Designing an antibody Fv against a flagella cluster protein

The most distinctive residue of this site is an arginine on a target loop, where both antibody chains meet it in the starting model. The target is a flagella cluster protein, possibly just one domain of it. All structures and effects described here are computed predictions, plausible but untested by experiment.

Target sequence: METLGDGDGPIDVHDYRHGLKLLKETRETSHWANKRGYACPACGKPFEQLFISEKTDNTFTPSSVTPFCIRHEPDRILMFRH

Starting Fv: VH: QVQLQESGPGLVAPSQSLSITCTVSGFFRSNSVMNWVRQPPGKGLEWLGMIWSKDKKYYNSALKSRLSISKDNSKSQVFLKMNSLHTDDTARYYCARLVPTAFDYWGQGTTLTVSS VL: DIVLTQSPASLSASVGETVTITCRASGNIEDLLAWYQQKQGKSPQLLVYYADDLEDGVPSRFSGSGSGTQYSLKINSLQPEDFGSYYCQHAYTDVITFGGGTKLEIK

Numbering is sequential along each chain. Binder residues are prefixed VH or VL, and unprefixed ones, such as that arginine, R17, belong to the target. Each round edits the best design so far, the incumbent, and is judged against it.

Round 1. The edits are VH R29S, VL Y49K and VL Y92D. VH R29 forms a salt bridge with E25, VL Y49 lies against K21, and VL Y92 against H18. The combination is predicted to be deleterious and is dropped. VH S29 offers E25 only a hydrogen bond, VL K49 loses K21, and although VL D92 bonds to R17 and H18, VL D94 loses its salt bridge to R17. Weakened charge pairing may be the cost.

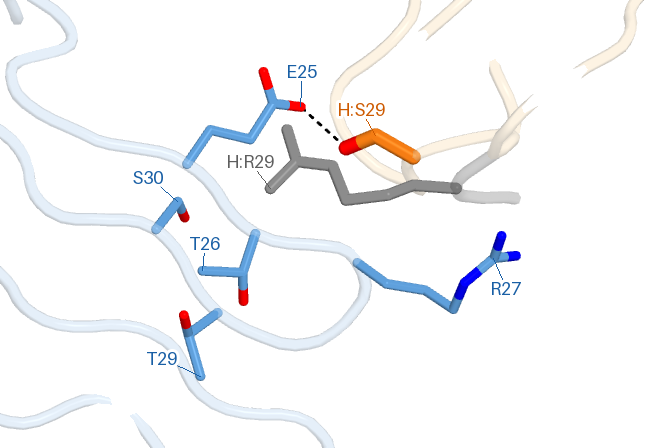
VH R29S near E25 and T29, with the old side chain gray, the new one orange and target residues blue. In every panel, a dashed line is a polar contact in that particular model; the description keeps to bonds found in a majority of the models.

Round 2. VH N31H and VH K54R replace residues that only graze H14 and P10, respectively. The modelled interaction gets stronger, making this the incumbent. VH H31 hydrogen-bonds to E25 and rests against W32, while VH R54 reaches P10 and pairs with E73, despite nearby R76. Either larger side chain could help by spanning a gap.

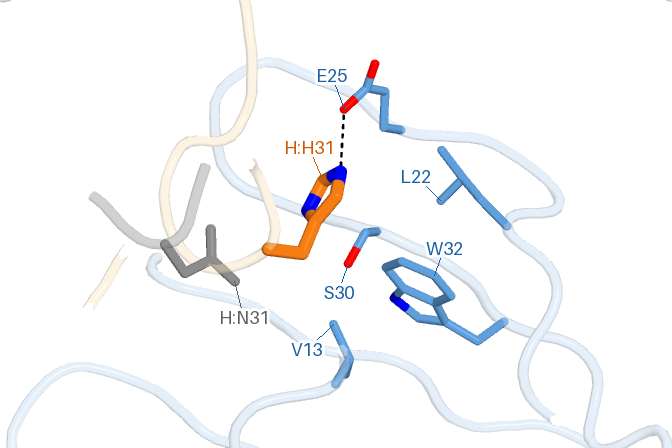
VH N31H among L22, E25 and W32, with the old binder laid onto the new pose.

Round 3. VH T101V alters a contact with R17, and VL D53E lengthens the acid paired with K21. The pair is predicted to be neutral, so the incumbent stays. Both contacts survive, as might be expected when valine keeps threonine's shape and glutamate keeps aspartate's charge.

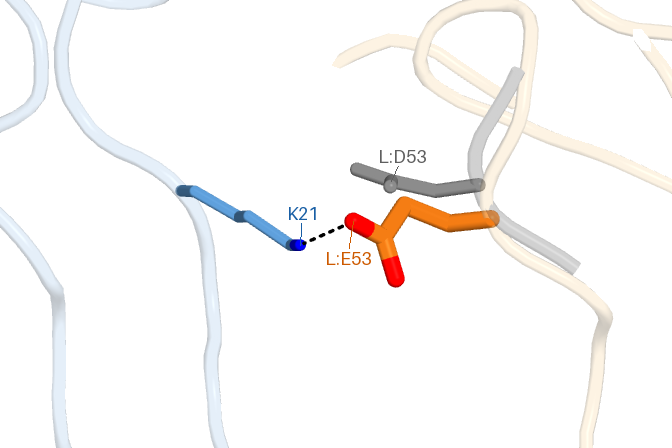
VL D53E beside K21.

Round 4. VL Y50Q, VL D53E, VL Y92R and VL D94G come together. The old residues at VL 50 and 53 hold the L20 backbone and K21, and those at VL 92 and 94 hold H18 and R17. The modelled interaction gets far weaker, and the set is discarded. No reliable pose emerges, so new contacts cannot be read. Removing two rings and an acid may leave too little to anchor VL.

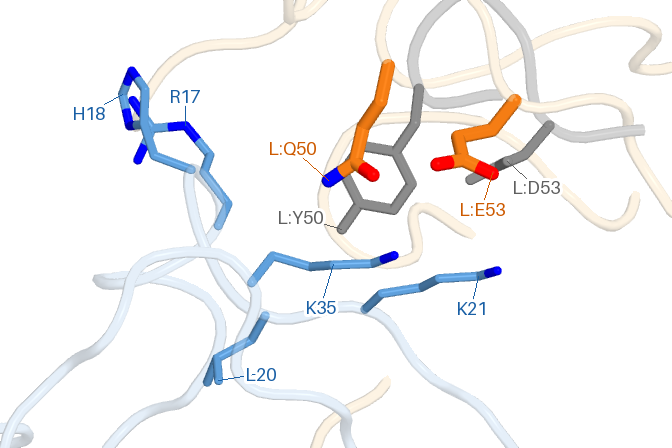
VL Y50Q and VL D53E with R17, H18, L20, K21 and K35.

Round 5. VH T101D changes a residue lying against R17, and VL Y92A removes a ring from H18. The prediction is deleterious, and neither is kept. VH D101 finds no lasting partner, and VL A92 only skims R17 and H18. An acid near an arginine evidently need not form a salt bridge, and shedding its water without one would be costly.

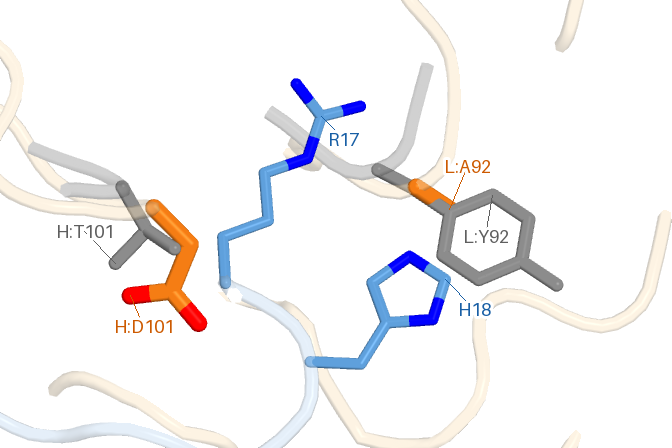
VL Y92A and VH T101D near R17 and H18.

Round 6. This round combines VH R54K, VH P100S and VL D53E. VH R54 pairs with E73, VH P100 touches H14, R17 and W32, and VL D53 pairs with K21. The net effect is predicted to be neutral, leaving the incumbent in place. VH K54 disengages, but VH S100 hydrogen-bonds to the L20 backbone and VL E53 reaches both K21 and K35. Gains and losses plausibly cancel.

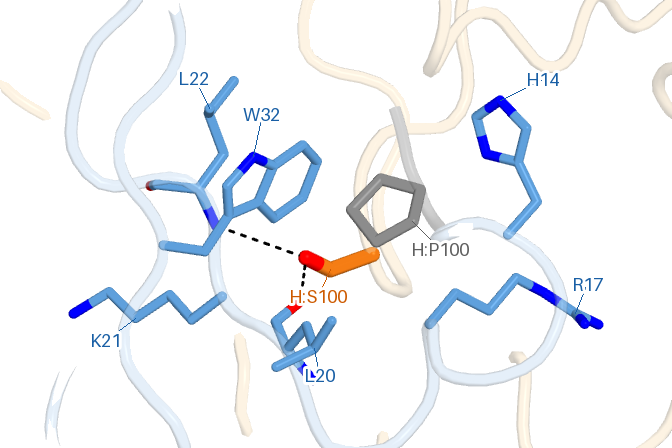
VH P100S amid H14, R17, L20 and W32.

Round 7. VH H31Y enlarges the ring beside E25 and W32, while VH R54G removes the side chain reaching P10 and E73. Modelled binding holds level, and the incumbent remains. VH Y31 keeps the E25 bond and spreads onto V13 and L22, whereas VH G54 loses contact. Either the new packing offsets that loss, or VH R54 contributes little.

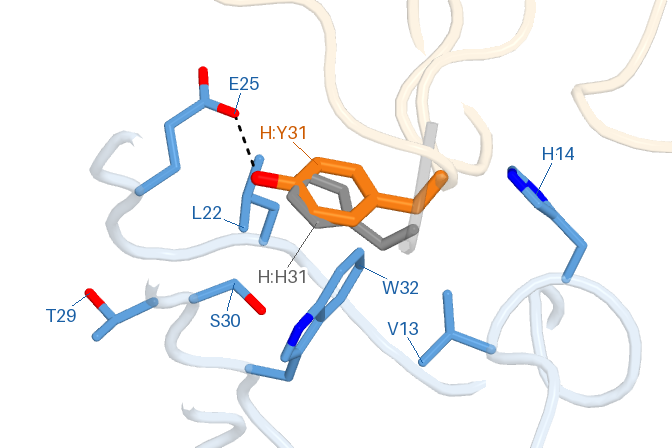
VH H31Y with V13, L22, E25 and W32.

Round 8. The edits are VH S30D, VH T101A, VL L32S and VL Y49R. VH S30 hydrogen-bonds to E54 and R76, VH T101 meets R17, VL L32 meets H18, and VL Y49 now only brushes K21. The modelled interaction weakens, so the set is dropped. VL R49 settles against K21, but VH D30 faces the like charge of E54, and VH A101 and VL S32 scarcely reach their partners. Repulsion and lost packing probably both matter.

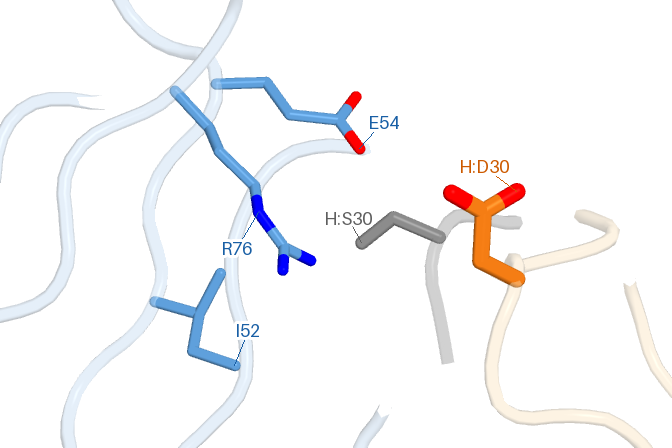
VH S30D near I52, E54 and R76.

Round 9. VH F27E replaces a ring that grazes E25, and VH R54D reverses the charge paired with E73. This is predicted to be strongly deleterious and is rejected. Neither acid engages the target, and VH H31 loses E25. Since glycine at VH 54 was tolerated in round 7, adding negative charge near target acids is a likelier explanation than losing the arginine.

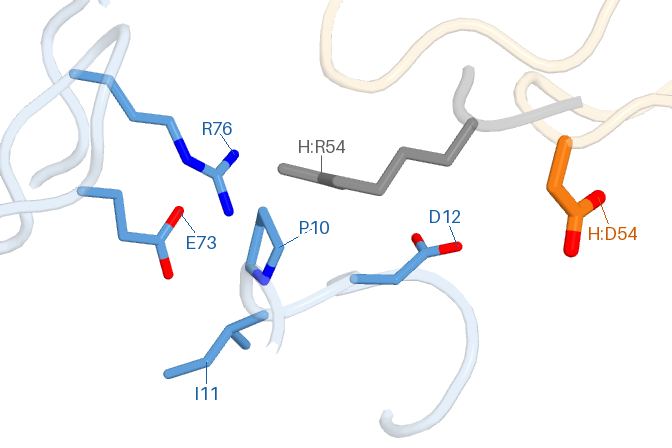
VH R54D with P10, D12, E73 and R76.

Round 10. Here VH F28Q joins VL E30T and VL Y50Q. VH F28 covers R27 through S30, plus I52 and E54; VL E30 pairs with R36; VL Y50 bonds to the L20 backbone and leans on K21. Predicted binding gets weaker, and the incumbent stands. VH Q28 hydrogen-bonds to S30 and E54, but both VL replacements nearly lose their partners. The new bonds apparently cannot repay the lost packing and salt bridge.

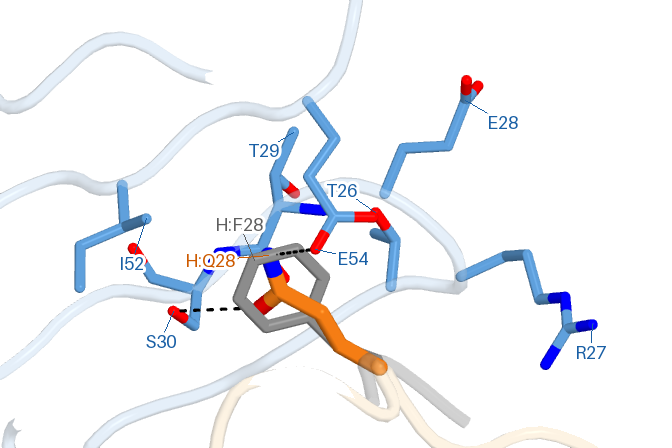
VH F28Q with R27, T29, S30 and E54.

Round 11. VH L98F changes a contact with H14, while VL A91E, VL Y92G and VL D94K alter CDR-L3 residues that all bond to R17. Together they are predicted to be deleterious and are not kept. The pose shifts: VL E91 gains a salt bridge to R17, but VH F98 and VL K94 detach and VL G92 hardly makes contact. Supplying an acid elsewhere does not seem to rescue the disturbed loop.

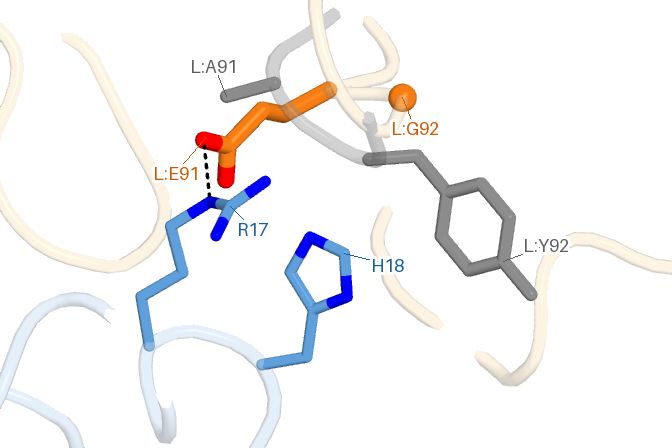
VL Y92G and VL A91E beside R17 and H18.

Round 12. VH S32H changes a residue with no regular partner, and VH P100S replaces the proline touching H14, R17 and W32. The pair is predicted to be beneficial and becomes the incumbent. VH H32 hydrogen-bonds to E25, and VH S100 bonds to the L20 backbone while staying against R17. VH F27 also takes over from VH F28 at R27. The serine appeared in neutral round 6, which hints at the histidine's value without isolating it.

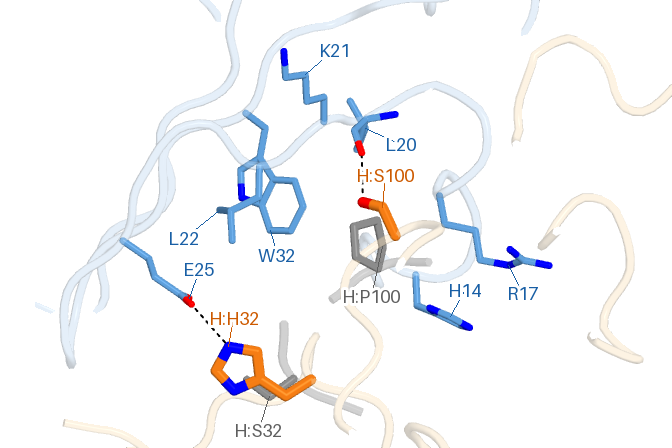
VH P100S and VH S32H with R17, L20, E25 and W32.

Round 13. The edits are VH G26V, VH R54Y and VL T93V. VH G26 skims R27, VH R54 now pairs with D12, and the VL T93 backbone bonds to R17. The modelled interaction gets much weaker, and all are discarded. VL V93 keeps its bond and touches H18, but VH Y54 gives up the salt bridge, VH V26 makes no contact, and VL A91 and VH S100 lose R17. These changes hardly explain so large a drop, though replacing glycine might strain CDR-H1.

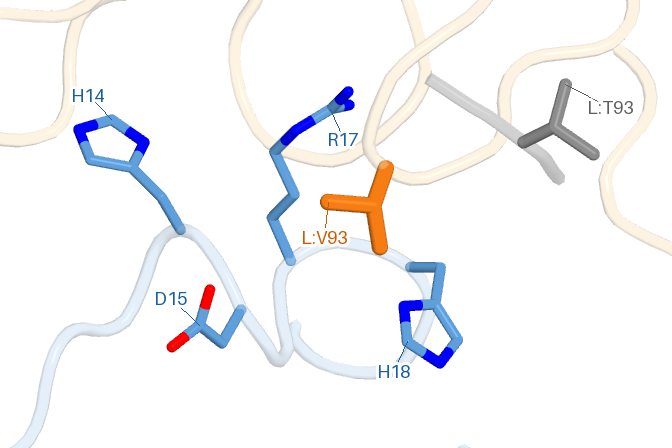
VL T93V near R17 and H18, with the old binder laid onto the new pose.

Round 14. VH S53T and VH R54K sit by D12, which the serine brushes and the arginine pairs with. They come with VL E30G and VL Y92K, at residues holding R36 and H18. The result is predicted to be deleterious, so the incumbent stays. VH T53 adds nothing, VH K54 lets go, and both VL positions keep only faint contact. As in round 10, losing the salt bridge to R36 is a plausible contributor.

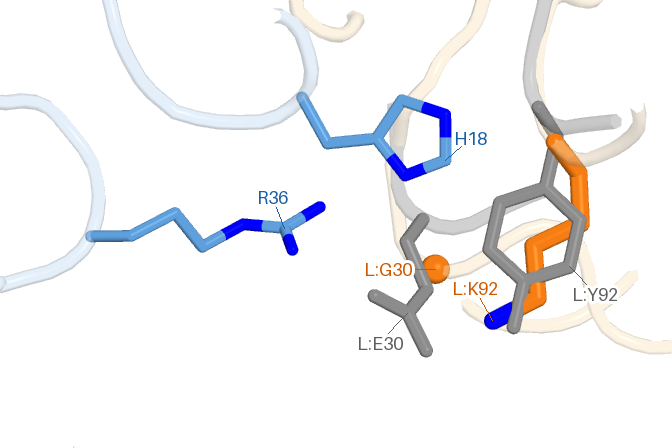
VL Y92K and VL E30G with H18 and R36.

Round 15. VL Y50F removes the hydroxyl from a tyrosine bonded to the R17 and L20 backbone, while VL T93A and VL D94G trim residues bonded to R17. Modelled binding weakens, and the edits are dropped. VL F50 still lies against K21 and K35 but makes no hydrogen bonds, and CDR-L3 releases much of its hold on R17 and H18. Packing alone seems a poor substitute for these polar contacts.

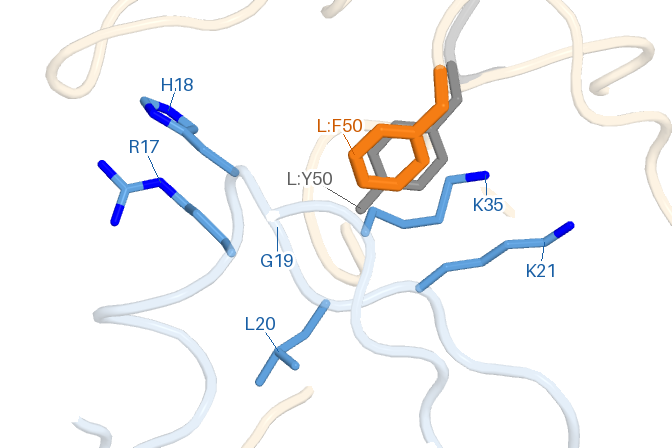
VL Y50F with R17, L20, K21 and K35.

Round 16. This round tries VH R29N, VH S100Q, VL Y50W and VL Y92K. VH R29 now pairs with E54, VH S100 and VL Y50 both bond to the L20 backbone, and VL Y92 holds H18. The set is predicted to be deleterious and is rejected. VL K92 keeps a backbone bond to H18, but VH N29 falls short of E54, and VH Q100 and VL W50 make contact without hydrogen bonds. The larger side chains probably fit this stretch of backbone less well.

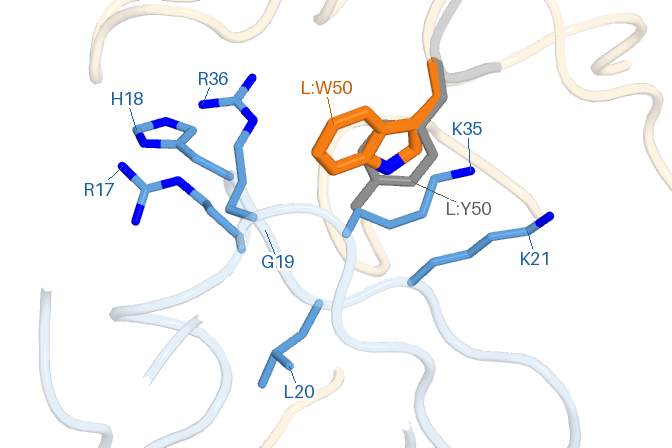
VL Y50W with H18, G19, L20 and K35.

Round 17. VH V33I enlarges a contact with H14, VH T101V changes a residue now grazing R17, and VL D53E lengthens the acid at K21 and K35. The modelled interaction strengthens, giving a new incumbent. The edited positions keep much the same partners, while VH K56 gains a salt bridge to D15 and VH H31 trades E25 and W32 for H14. Since the latter two edits were neutral in round 3, a snugger VH I33 may be responsible, although the background has also changed.

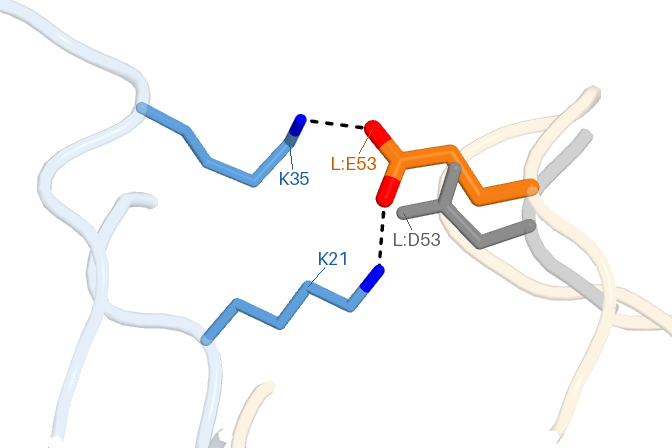
VL D53E with K21 and K35.

Round 18. The edits are VH W52Y, VH R54K, VL Y49L and VL Y92K. VH W52 rests on H14, D15 and R17, and VH R54 currently has no stable partner. VL Y49 lies against K21, and VL Y92 touches H18 through its backbone. The combination is predicted to be beneficial and is adopted. VH Y52 hydrogen-bonds to R17, and VH S100 adds a bond to the L22 backbone. VL L49 and VL K92 preserve their contacts, VH K54 brushes D12, and VH K56 loses D15. The new hydrogen bonds may explain the gain, but no edit is isolated.

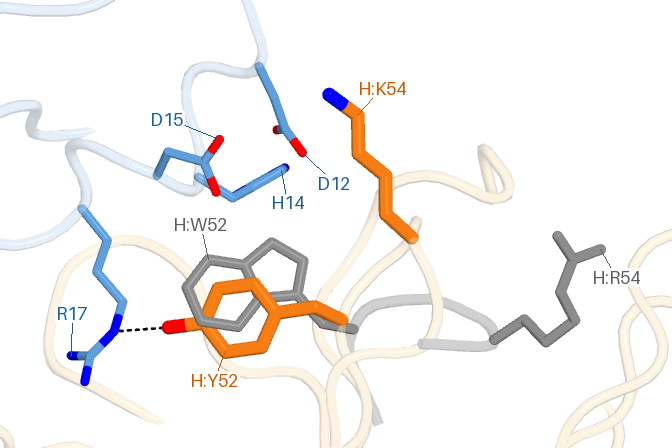
VH W52Y and VH R54K with D12, H14, D15 and R17.

The round 18 design is the best overall, with a confidently modelled interface and predicted binding far stronger than at the start. It carries VH N31H, S32H, V33I, W52Y, P100S and T101V, and VL Y49L, D53E and Y92K, with VH 54 back at lysine.

Final Fv: VH: QVQLQESGPGLVAPSQSLSITCTVSGFFRSHHIMNWVRQPPGKGLEWLGMIYSKDKKYYNSALKSRLSISKDNSKSQVFLKMNSLHTDDTARYYCARLVSVAFDYWGQGTTLTVSS VL: DIVLTQSPASLSASVGETVTITCRASGNIEDLLAWYQQKQGKSPQLLVLYADELEDGVPSRFSGSGSGTQYSLKINSLQPEDFGSYYCQHAKTDVITFGGGTKLEIK

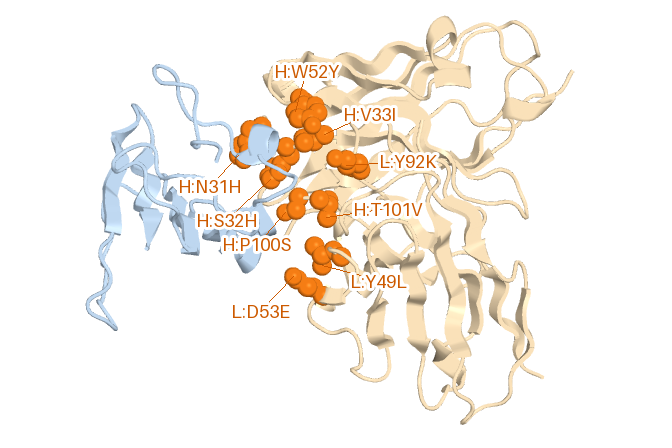
The whole final complex, with the target pale blue, the binder pale orange and side chains that differ from the start as orange spheres.

The predictions favor a binder that surrounds R17 and hydrogen-bonds to the target backbone from there to L22. That means an acid at VL 94, tyrosines at VH 52 and VL 50, a small hydroxyl side chain at VH 100, and an undisturbed backbone at VL 91 to 93. VL 92 can do without its ring when that backbone bond survives.

Around this core, the models favor complementary charge: acids at VL 53 for K21 and K35 and at VL 30 for R36, arginine at VH 29 for E54, and VH R97 with VH H32 for E25. Nonpolar side chains suit VH 27 against R27, VH 33 against H14, VH 99 against L22 and W32, VH 101 and VL 32 against H18, and VL 49 against K21.

The predictions argue against acids at VH 27, 30, 54 or 101, basic residues at VL 49, replacing VL Y50, and removing the acids at VL 30 or 94. Each of these was tried only alongside other edits, so the warnings that recur across rounds deserve the most weight.